# Mutational analysis of a minibinder against a DUF4157 domain-containing protein

A phenylalanine projects from a helix near the N-terminus of the target, a bacterial DUF4157 domain-containing protein, within a site that mixes hydrophobic and charged side chains. The starting design is a 65-residue minibinder that meets this site with two helices. Every structure and binding outcome described here is predicted by computation, and none is measured.

Target sequence: MTILEQFDFLLPLASSWAEEQESMILRDGIALTEPRMVDAHTLGVGQPEEVRLLKVDAIPLSKDPFLQKAAQDTRLLSPLTTGLTLRYGIFIRSDCWGGRGLIAHELVHTTQYEKLGGITPFLKQYLYECITIGYPEAPMEQEAIKESSKLIEKPCGS

Starting binder sequence: MTLEELLAEVKRQLYEAWQEYMRALREARERGDSEEVIERIRQKYKKIIDGLYNAIDEIDEAIRQ

Predicted structure:
Amino acid sequence: MTILEQFDFLLPLASSWAEEQESMILRDGIALTEPRMVDAHTLGVGQPEEVRLLKVDAIPLSKDPFLQKAAQDTRLLSPLTTGLTLRYGIFIRSDCWGGRGLIAHELVHTTQYEKLGGITPFLKQYLYECITIGYPEAPMEQEAIKESSKLIEKPCGS
Amino acid sequence: MTLEELLAEVKRQLYEAWQEYMRALREARERGDSEEVIERIRQKYKKIIDGLYNAIDEIDEAIRQ
Repeated sequence: MTILEQFDFLLPLASSWAEEQESMILRDGIALTEPRMVDAHTLGVGQPEEVRLLKVDAIPLSKDPFLQKAAQDTRLLSPLTTGLTLRYGIFIRSDCWGGRGLIAHELVHTTQYEKLGGITPFLKQYLYECITIGYPEAPMEQEAIKESSKLIEKPCGS
Repeated sequence: MTLEELLAEVKRQLYEAWQEYMRALREARERGDSEEVIERIRQKYKKIIDGLYNAIDEIDEAIRQ
């Protein structure tokens, strides 16, 4: 049975995991710095004051065996992953801490969460794109790459 | 029972097993159960659900022959 055939079962598990991660990041993370707040406004984040960044040595993986297999099969969340956005909670890998481009990339995902109305609607579309089209070719991932790149090219830094 | 009917029944059992798994995890977290208890739930349902997927694959193969 393919990962797409399991999607209706995997989505609630992934949503629950993402909610747990967001809750932890919102408790333990730090707010955006003033220059990153300006970036968030420029990117269209509606509630930038809600964003928290949490520095981690490695992006956490779920202990659920079905989510682990799905992540492996789709190549989402590999050892090379440097950041991960769970709505307003953003993991940043410690060796990439402070990277403006990485933070901008993750903030575009926050705008996508806001536009789609929360964690489950975001994951439904984002994971479906990654499963059917691929990562990083998924349109939502390409948007994050494109919009963050435009921001970094601005001559007036913050 | 035809192979097609057996397949439908095993798929129904698979759906039920997934629902039971998600409920068991939710209830264990709400009770504040230890990570050891939660891991036992994961391994219990991994065995059940993997077995149902294997049964489905075997039945699908038999139908194709």

Each mutant is made from the incumbent, the best design so far, and compared with it. Residues belong to the binder unless assigned to the target.

(1) R42K shortens a helix 2 arginine that lies against target Lys63 and Pro65. The prediction flags a possible large affinity loss. The mutant cannot be placed reliably on the target. Since lysine keeps the charge, the reach or flat guanidinium group of arginine probably matters.

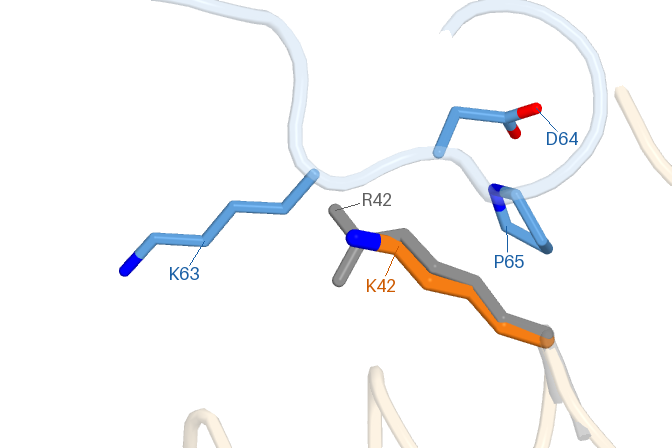
R42K beside target Lys63, Asp64 and Pro65, with the old side chain gray, the new one orange and target residues blue. Dashes in these pictures mark polar contacts in a single prediction; the text goes by what most predictions agree on, which may be fewer bonds.

(2) I49H+Y53F alters two helix 2 residues: Ile49 touches target Phe66, and Tyr53 touches target Met1 and Gln6. The pair is predicted to weaken binding. No dependable binding mode emerges. A polar histidine may suit the target's phenyl ring poorly, although the two effects are not separated.

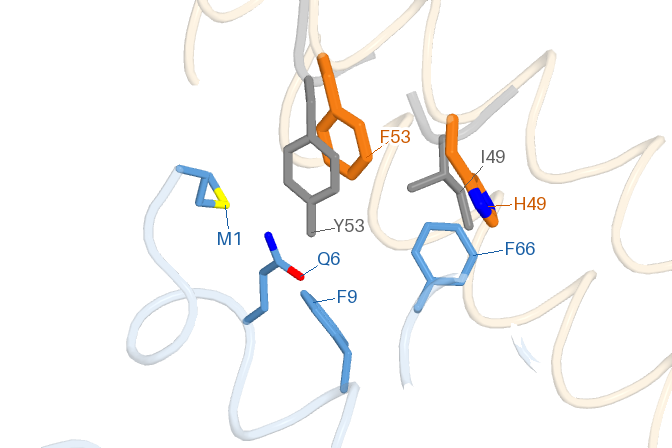
I49H+Y53F overlaid on the incumbent's pose, with target Met1, Gln6, Phe9 and Phe66.

(3) Y21Q+Y45I+I56F replaces Tyr21 of helix 1, which hydrogen-bonds to target Asp64 and rests on target Phe66, along with Tyr45 and Ile56, which graze target Phe66 and Met1, respectively. Modeling suggests that the binder loses affinity. Its placement is uncertain. Tyr21 has the most contact to lose, making it a plausible but unproven cause.

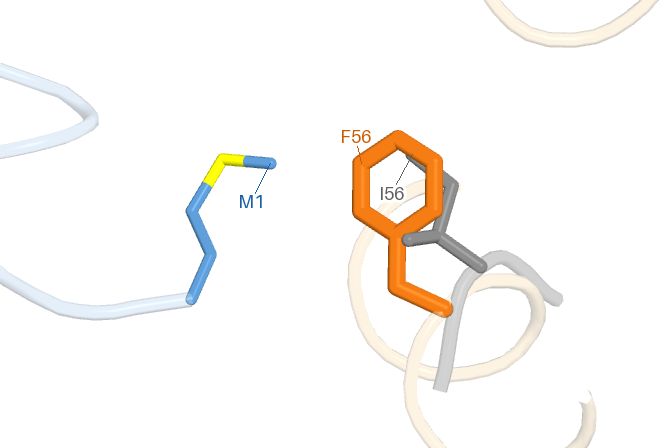
I56F overlaid on the incumbent's pose, near target Met1.

(4) Q19Y puts an aromatic ring at a helix 1 position where glutamine makes no lasting target contact. The binder bearing it is predicted to engage the target more tightly than the incumbent does, and Q19Y is carried forward. Tyr19 makes no lasting contact either, so the contacts do not explain the gain.

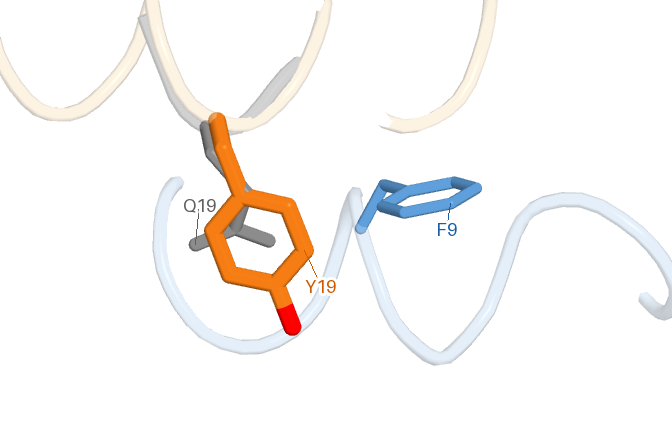
Q19Y shown with target Phe9.

(5) Y21N+M22F+R29Q changes three helix 1 residues. Tyr21 now touches target Leu13 as well as Asp64 and Phe66, Met22 rests on target Pro12, and Arg29 forms a salt bridge with target Glu20. The model flags a possible large drop in affinity. The new contacts are unresolved. Asparagine may be too short to fill the place of Tyr21, but the other mutations could contribute.

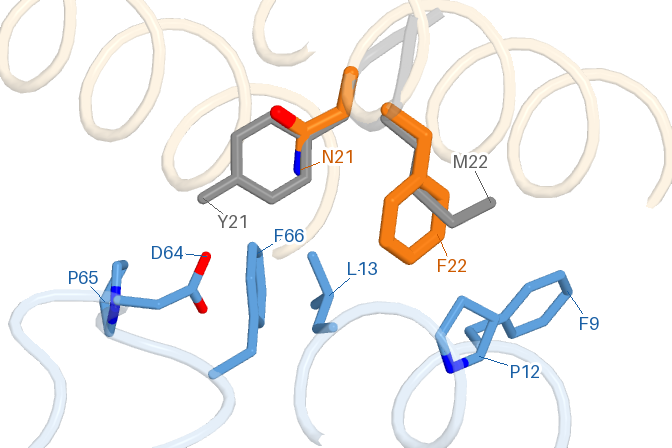
Y21N+M22F overlaid on the incumbent's pose, with target Phe9, Pro12, Leu13, Asp64 and Phe66.

(6) M22F+K46A alters two contacts with prolines, those of Met22 with target Pro12 and of Lys46 with target Pro65. The pair greatly weakens predicted binding. The binder finds no well-defined position. Alanine may give up useful packing by the lysine's carbon chain, or phenylalanine may fit poorly at position 22.

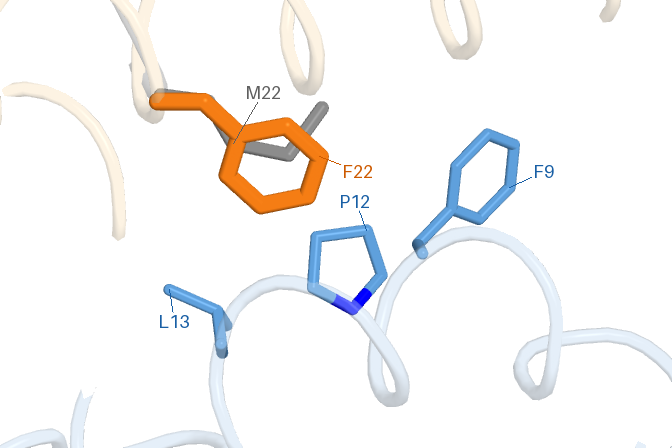
M22F beside target Phe9, Pro12 and Leu13.

(7) Y21L+R42E+Y53M replaces the tyrosine bonded to target Asp64, the arginine against target Lys63 and Pro65, and the tyrosine against target Met1 and Gln6. Modeling suggests a large loss of affinity. No reliable complex is obtained. Leucine cannot supply the side-chain hydrogen bond, and glutamate brings negative charge near target Asp64; either could be costly.

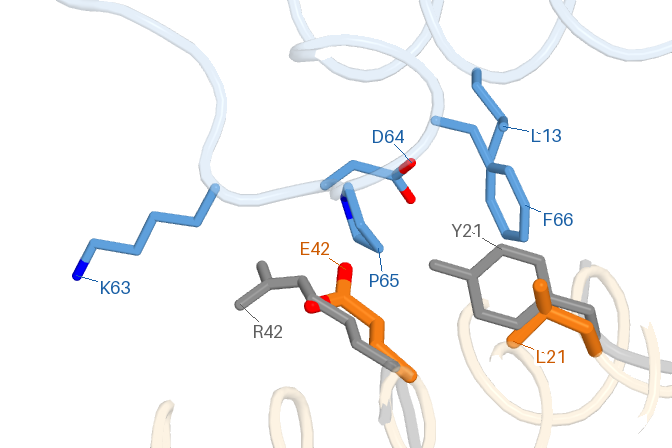
Y21L+R42E overlaid on the incumbent's pose, with target Leu13 and Lys63 through Phe66.

(8) W18A+M22Y+Y53M removes a helix 1 tryptophan that covers target Phe9, Leu13 and Phe66, and exchanges Met22, on target Pro12, and Tyr53, on target Met1 and Gln6. This binder is predicted to engage the target far more tightly, and it becomes the incumbent. Ala18 touches only target Phe9, while Tyr22 hydrogen-bonds to that residue's backbone and lies against target Phe9, Pro12 and Leu13. Met53 keeps the tyrosine's partners and, like Ile49, gains target Phe9, which Tyr15 releases. Ile56 settles on target Met1, and Asp60 approaches the like-charged target Glu5. Removing the bulky indole plausibly lets both helices close around target Phe9, although no mutation can be credited alone.

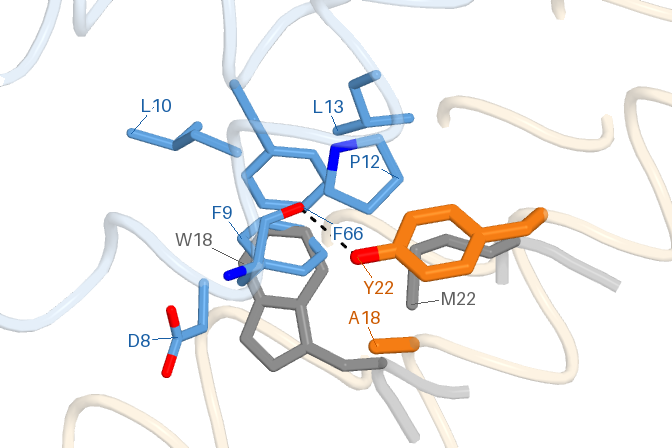
W18A+M22Y among target Phe9, Pro12, Leu13 and Phe66.

(9) Y21W+R29K enlarges Tyr21, now in contact with target Phe9, Leu13, Asp64 and Phe66, and shortens the partner of target Glu20. The prediction flags a possible large affinity loss. The binding geometry is undetermined. Lysine could still form a salt bridge, so suspicion falls more on tryptophan, which is bulkier than tyrosine and lacks its hydroxyl.

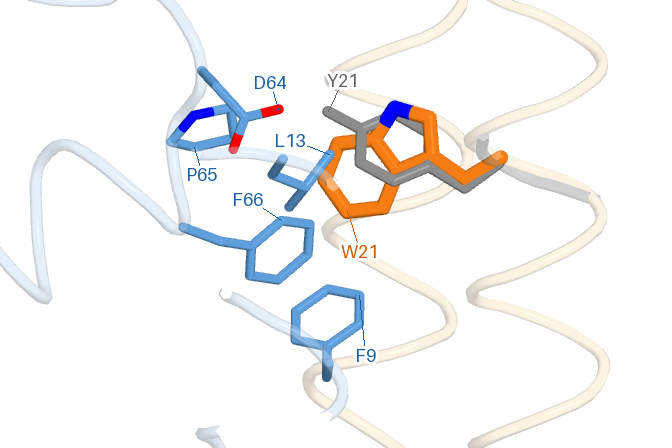
Y21W overlaid on the incumbent's pose, with target Phe9, Leu13, Asp64 and Phe66.

(10) I49F+I56A+D60E runs along helix 2, where Ile49 touches target Phe9 and Phe66, Ile56 touches target Met1, and Asp60 lies near target Glu5. The combination is computed to weaken binding sharply. The mutant has no trustworthy placement. Crowding at position 49 and lost packing at 56 are both plausible, and glutamate leaves the like-charge pairing uncorrected.

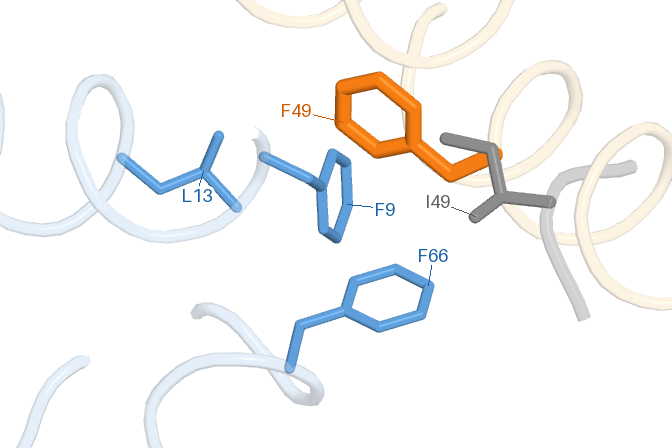
I49F beside target Phe9, Leu13 and Phe66.

(11) K44E+K46Q+M53Y changes Lys44, which has no persistent target partner, Lys46, on target Pro65 and Phe66, and Met53, on target Met1, Gln6 and Phe9. Modeling suggests that affinity falls steeply. New contacts cannot be assigned. The restored tyrosine may no longer fit the rearranged interface, though the loss of either lysine could also matter.

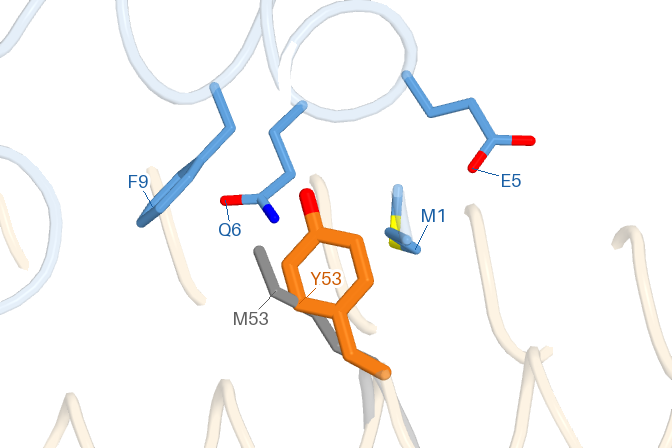
M53Y overlaid on the incumbent's pose, with target Met1, Glu5, Gln6 and Phe9.

(12) Y21F removes only the hydroxyl of Tyr21, which hydrogen-bonds to target Asp64 while the ring meets target Phe9, Leu13 and Phe66. The mutant is expected to engage the target far less tightly than the incumbent does. It no longer docks in a defined way. Because the ring is preserved, this result points to the hydrogen bond as an anchor.

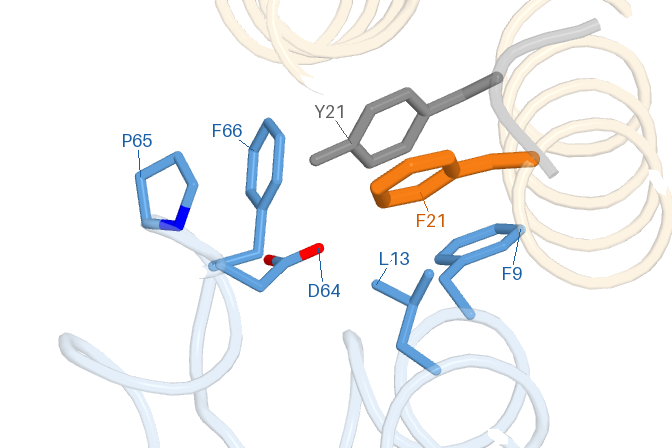
Y21F among target Phe9, Leu13, Asp64 and Phe66.

(13) Y22S+E35K shrinks the tyrosine spanning target Phe9, Pro12 and Leu13 and reverses the charge of Glu35, which brushes target Lys63. The model flags a possible large loss of affinity. The complex is poorly defined. Serine probably cannot reproduce the ring's packing or reach the target backbone, and Lys35 may repel target Lys63.

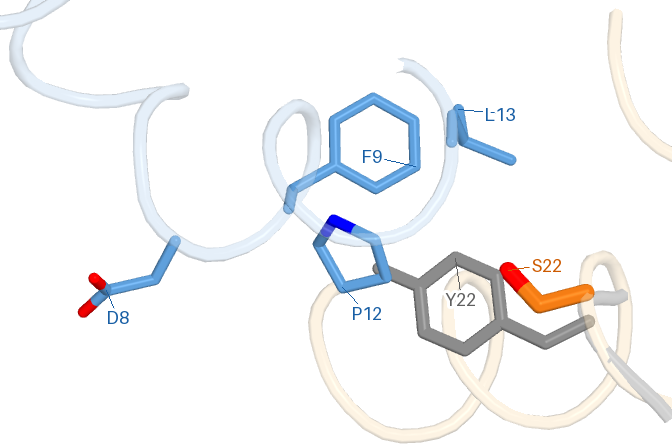
Y22S beside target Asp8, Phe9, Pro12 and Leu13.

(14) I49F, now alone, enlarges the isoleucine that meets target Phe9 and Phe66. It is predicted to weaken binding greatly. No clear binding mode remains. The space beside the two target rings seems too tight for a third, which could also account for mutant 10.

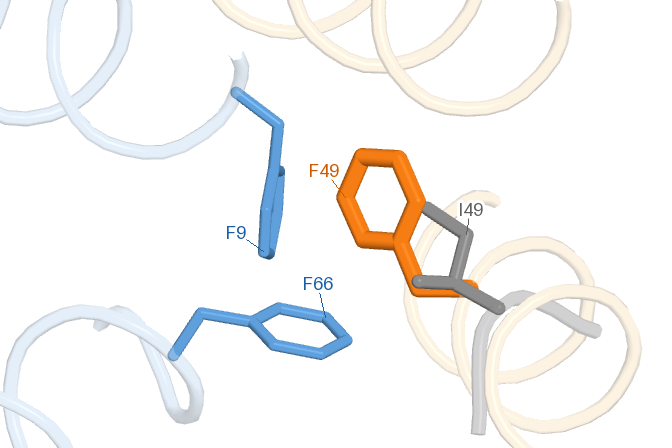
I49F beside target Phe9 and Phe66.

(15) K46F+I49S makes Lys46, on target Pro65 and Phe66, aromatic and makes Ile49, on target Phe9 and Phe66, small and polar. Modeling suggests that the binder loses much of its affinity. Its orientation is unresolved. Together with the histidine and phenylalanine mutants, this hints that position 49 prefers a medium aliphatic side chain, although K46F may share responsibility.

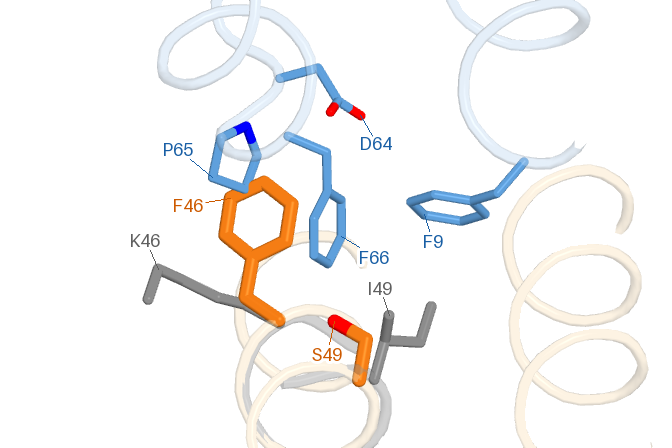
K46F+I49S overlaid on the incumbent's pose, with target Phe9, Asp64, Pro65 and Phe66.

(16) Y15S+R29P replaces Tyr15, now without a regular target contact, and Arg29, the salt-bridge partner of target Glu20. The binder bearing both is predicted to engage the target more tightly, and it becomes the incumbent. Neither Ser15 nor Pro29 holds a target contact. The salt bridge thus appears dispensable, but the contacts leave the gain unexplained.

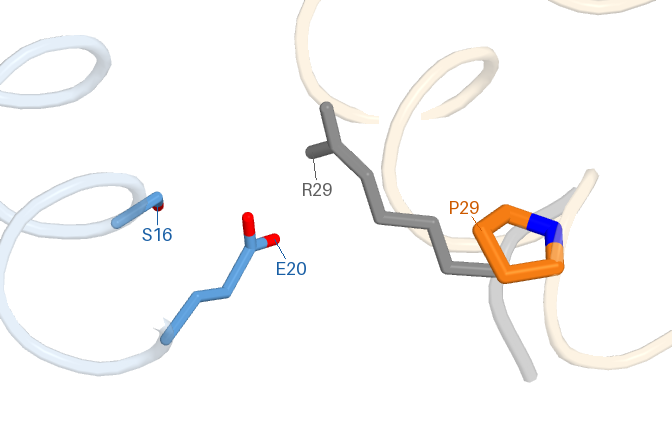
R29P shown with target Ser16 and Glu20.

(17) L14M+Y21S+D57V changes Leu14, on target Met1, Tyr21, bonded to target Asp64, and Asp57, which hydrogen-bonds to the backbone of target Met1 and lies near target Glu5. The prediction flags a possible large affinity loss. The binder cannot be located with certainty. Losing Tyr21 may suffice, given mutant 12, so little can be inferred about the other two positions.

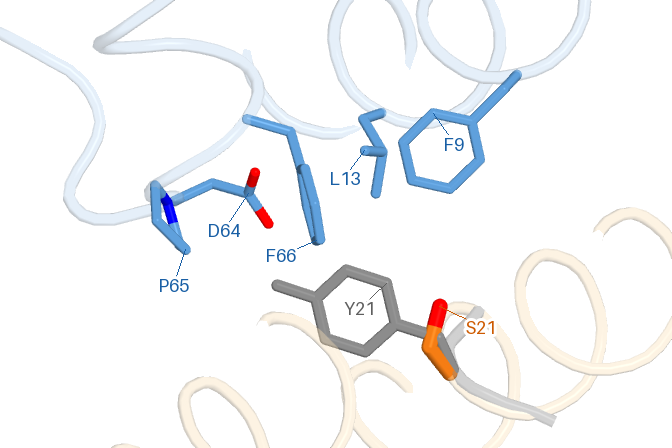
Y21S overlaid on the incumbent's pose, with target Phe9, Leu13, Asp64 and Phe66.

(18) L25I moves the branch point of a helix 1 leucine that only skims target Leu13 and Asp64. It greatly weakens predicted binding. Ile25 keeps no stable target contact, and although Arg26 gains a hydrogen bond to target Ser16, Tyr22 loses its bond to the target backbone and its packing against target Phe9 and Leu13. Branching nearer the main chain may disturb the seating of Tyr22, one helical turn away.

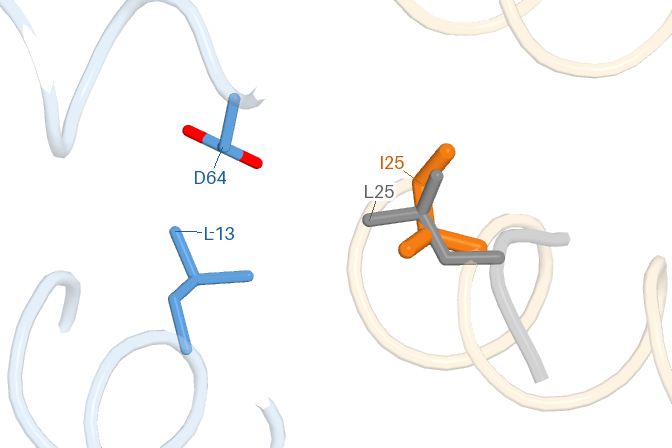
L25I beside target Leu13 and Asp64.

(19) R42Y+M53L replaces Arg42, against target Lys63 and Pro65, and Met53, against target Met1, Gln6 and Phe9. Modeling suggests a large loss of affinity. No credible arrangement is found. The sensitivity of position 42 in mutant 1 offers one explanation, and leucine may also lack the reach of methionine.

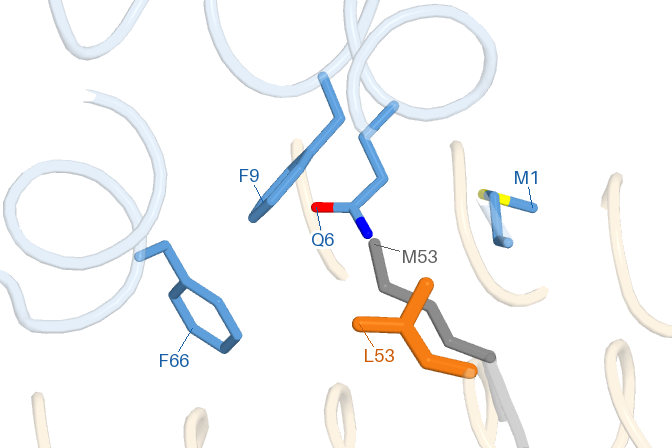
M53L among target Met1, Gln6, Phe9 and Phe66.

The best design is mutant 16, which carries Y15S+W18A+Q19Y+M22Y+R29P+Y53M. It is predicted to bind far better than the starting design, and its interface is modeled with confidence.

Final binder sequence: MTLEELLAEVKRQLSEAAYEYYRALREAPERGDSEEVIERIRQKYKKIIDGLMNAIDEIDEAIRQ

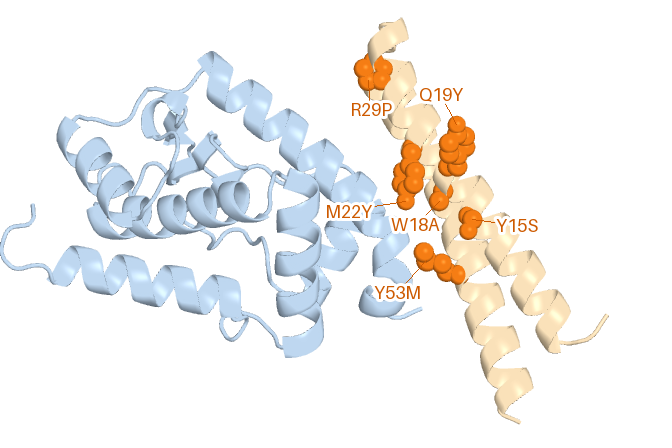
The final complex, with the target pale blue, the binder pale orange and the side chains that differ from the start as orange spheres.

The predictions favor a binder that surrounds target Phe9 and the neighboring Leu13 and Phe66 with closely fitted side chains. On helix 1, this means a tyrosine at 21, whose hydroxyl reaches target Asp64, and a tyrosine at 22, which bonds to the backbone of target Phe9, supported by a small residue at 18 and leucine at 25. On helix 2, it means isoleucine at 49 and a flexible methionine at 53, with the benefit of Ala18, Tyr22 and Met53 shown only as a set.

At one edge, the models favor arginine at 42 against target Lys63 and Pro65. Nearby, Lys46 rests on that proline and Glu35 forms a salt bridge with target Lys63, while Leu14, Ile56 and Asp57 hold target Met1 at the other edge, though none of these five is tested alone. The salt bridge to target Glu20 appears unnecessary. The changes most clearly to avoid for predicted affinity are removal of the Tyr21 hydroxyl, an aromatic ring at 49, and the seemingly conservative R42K and L25I.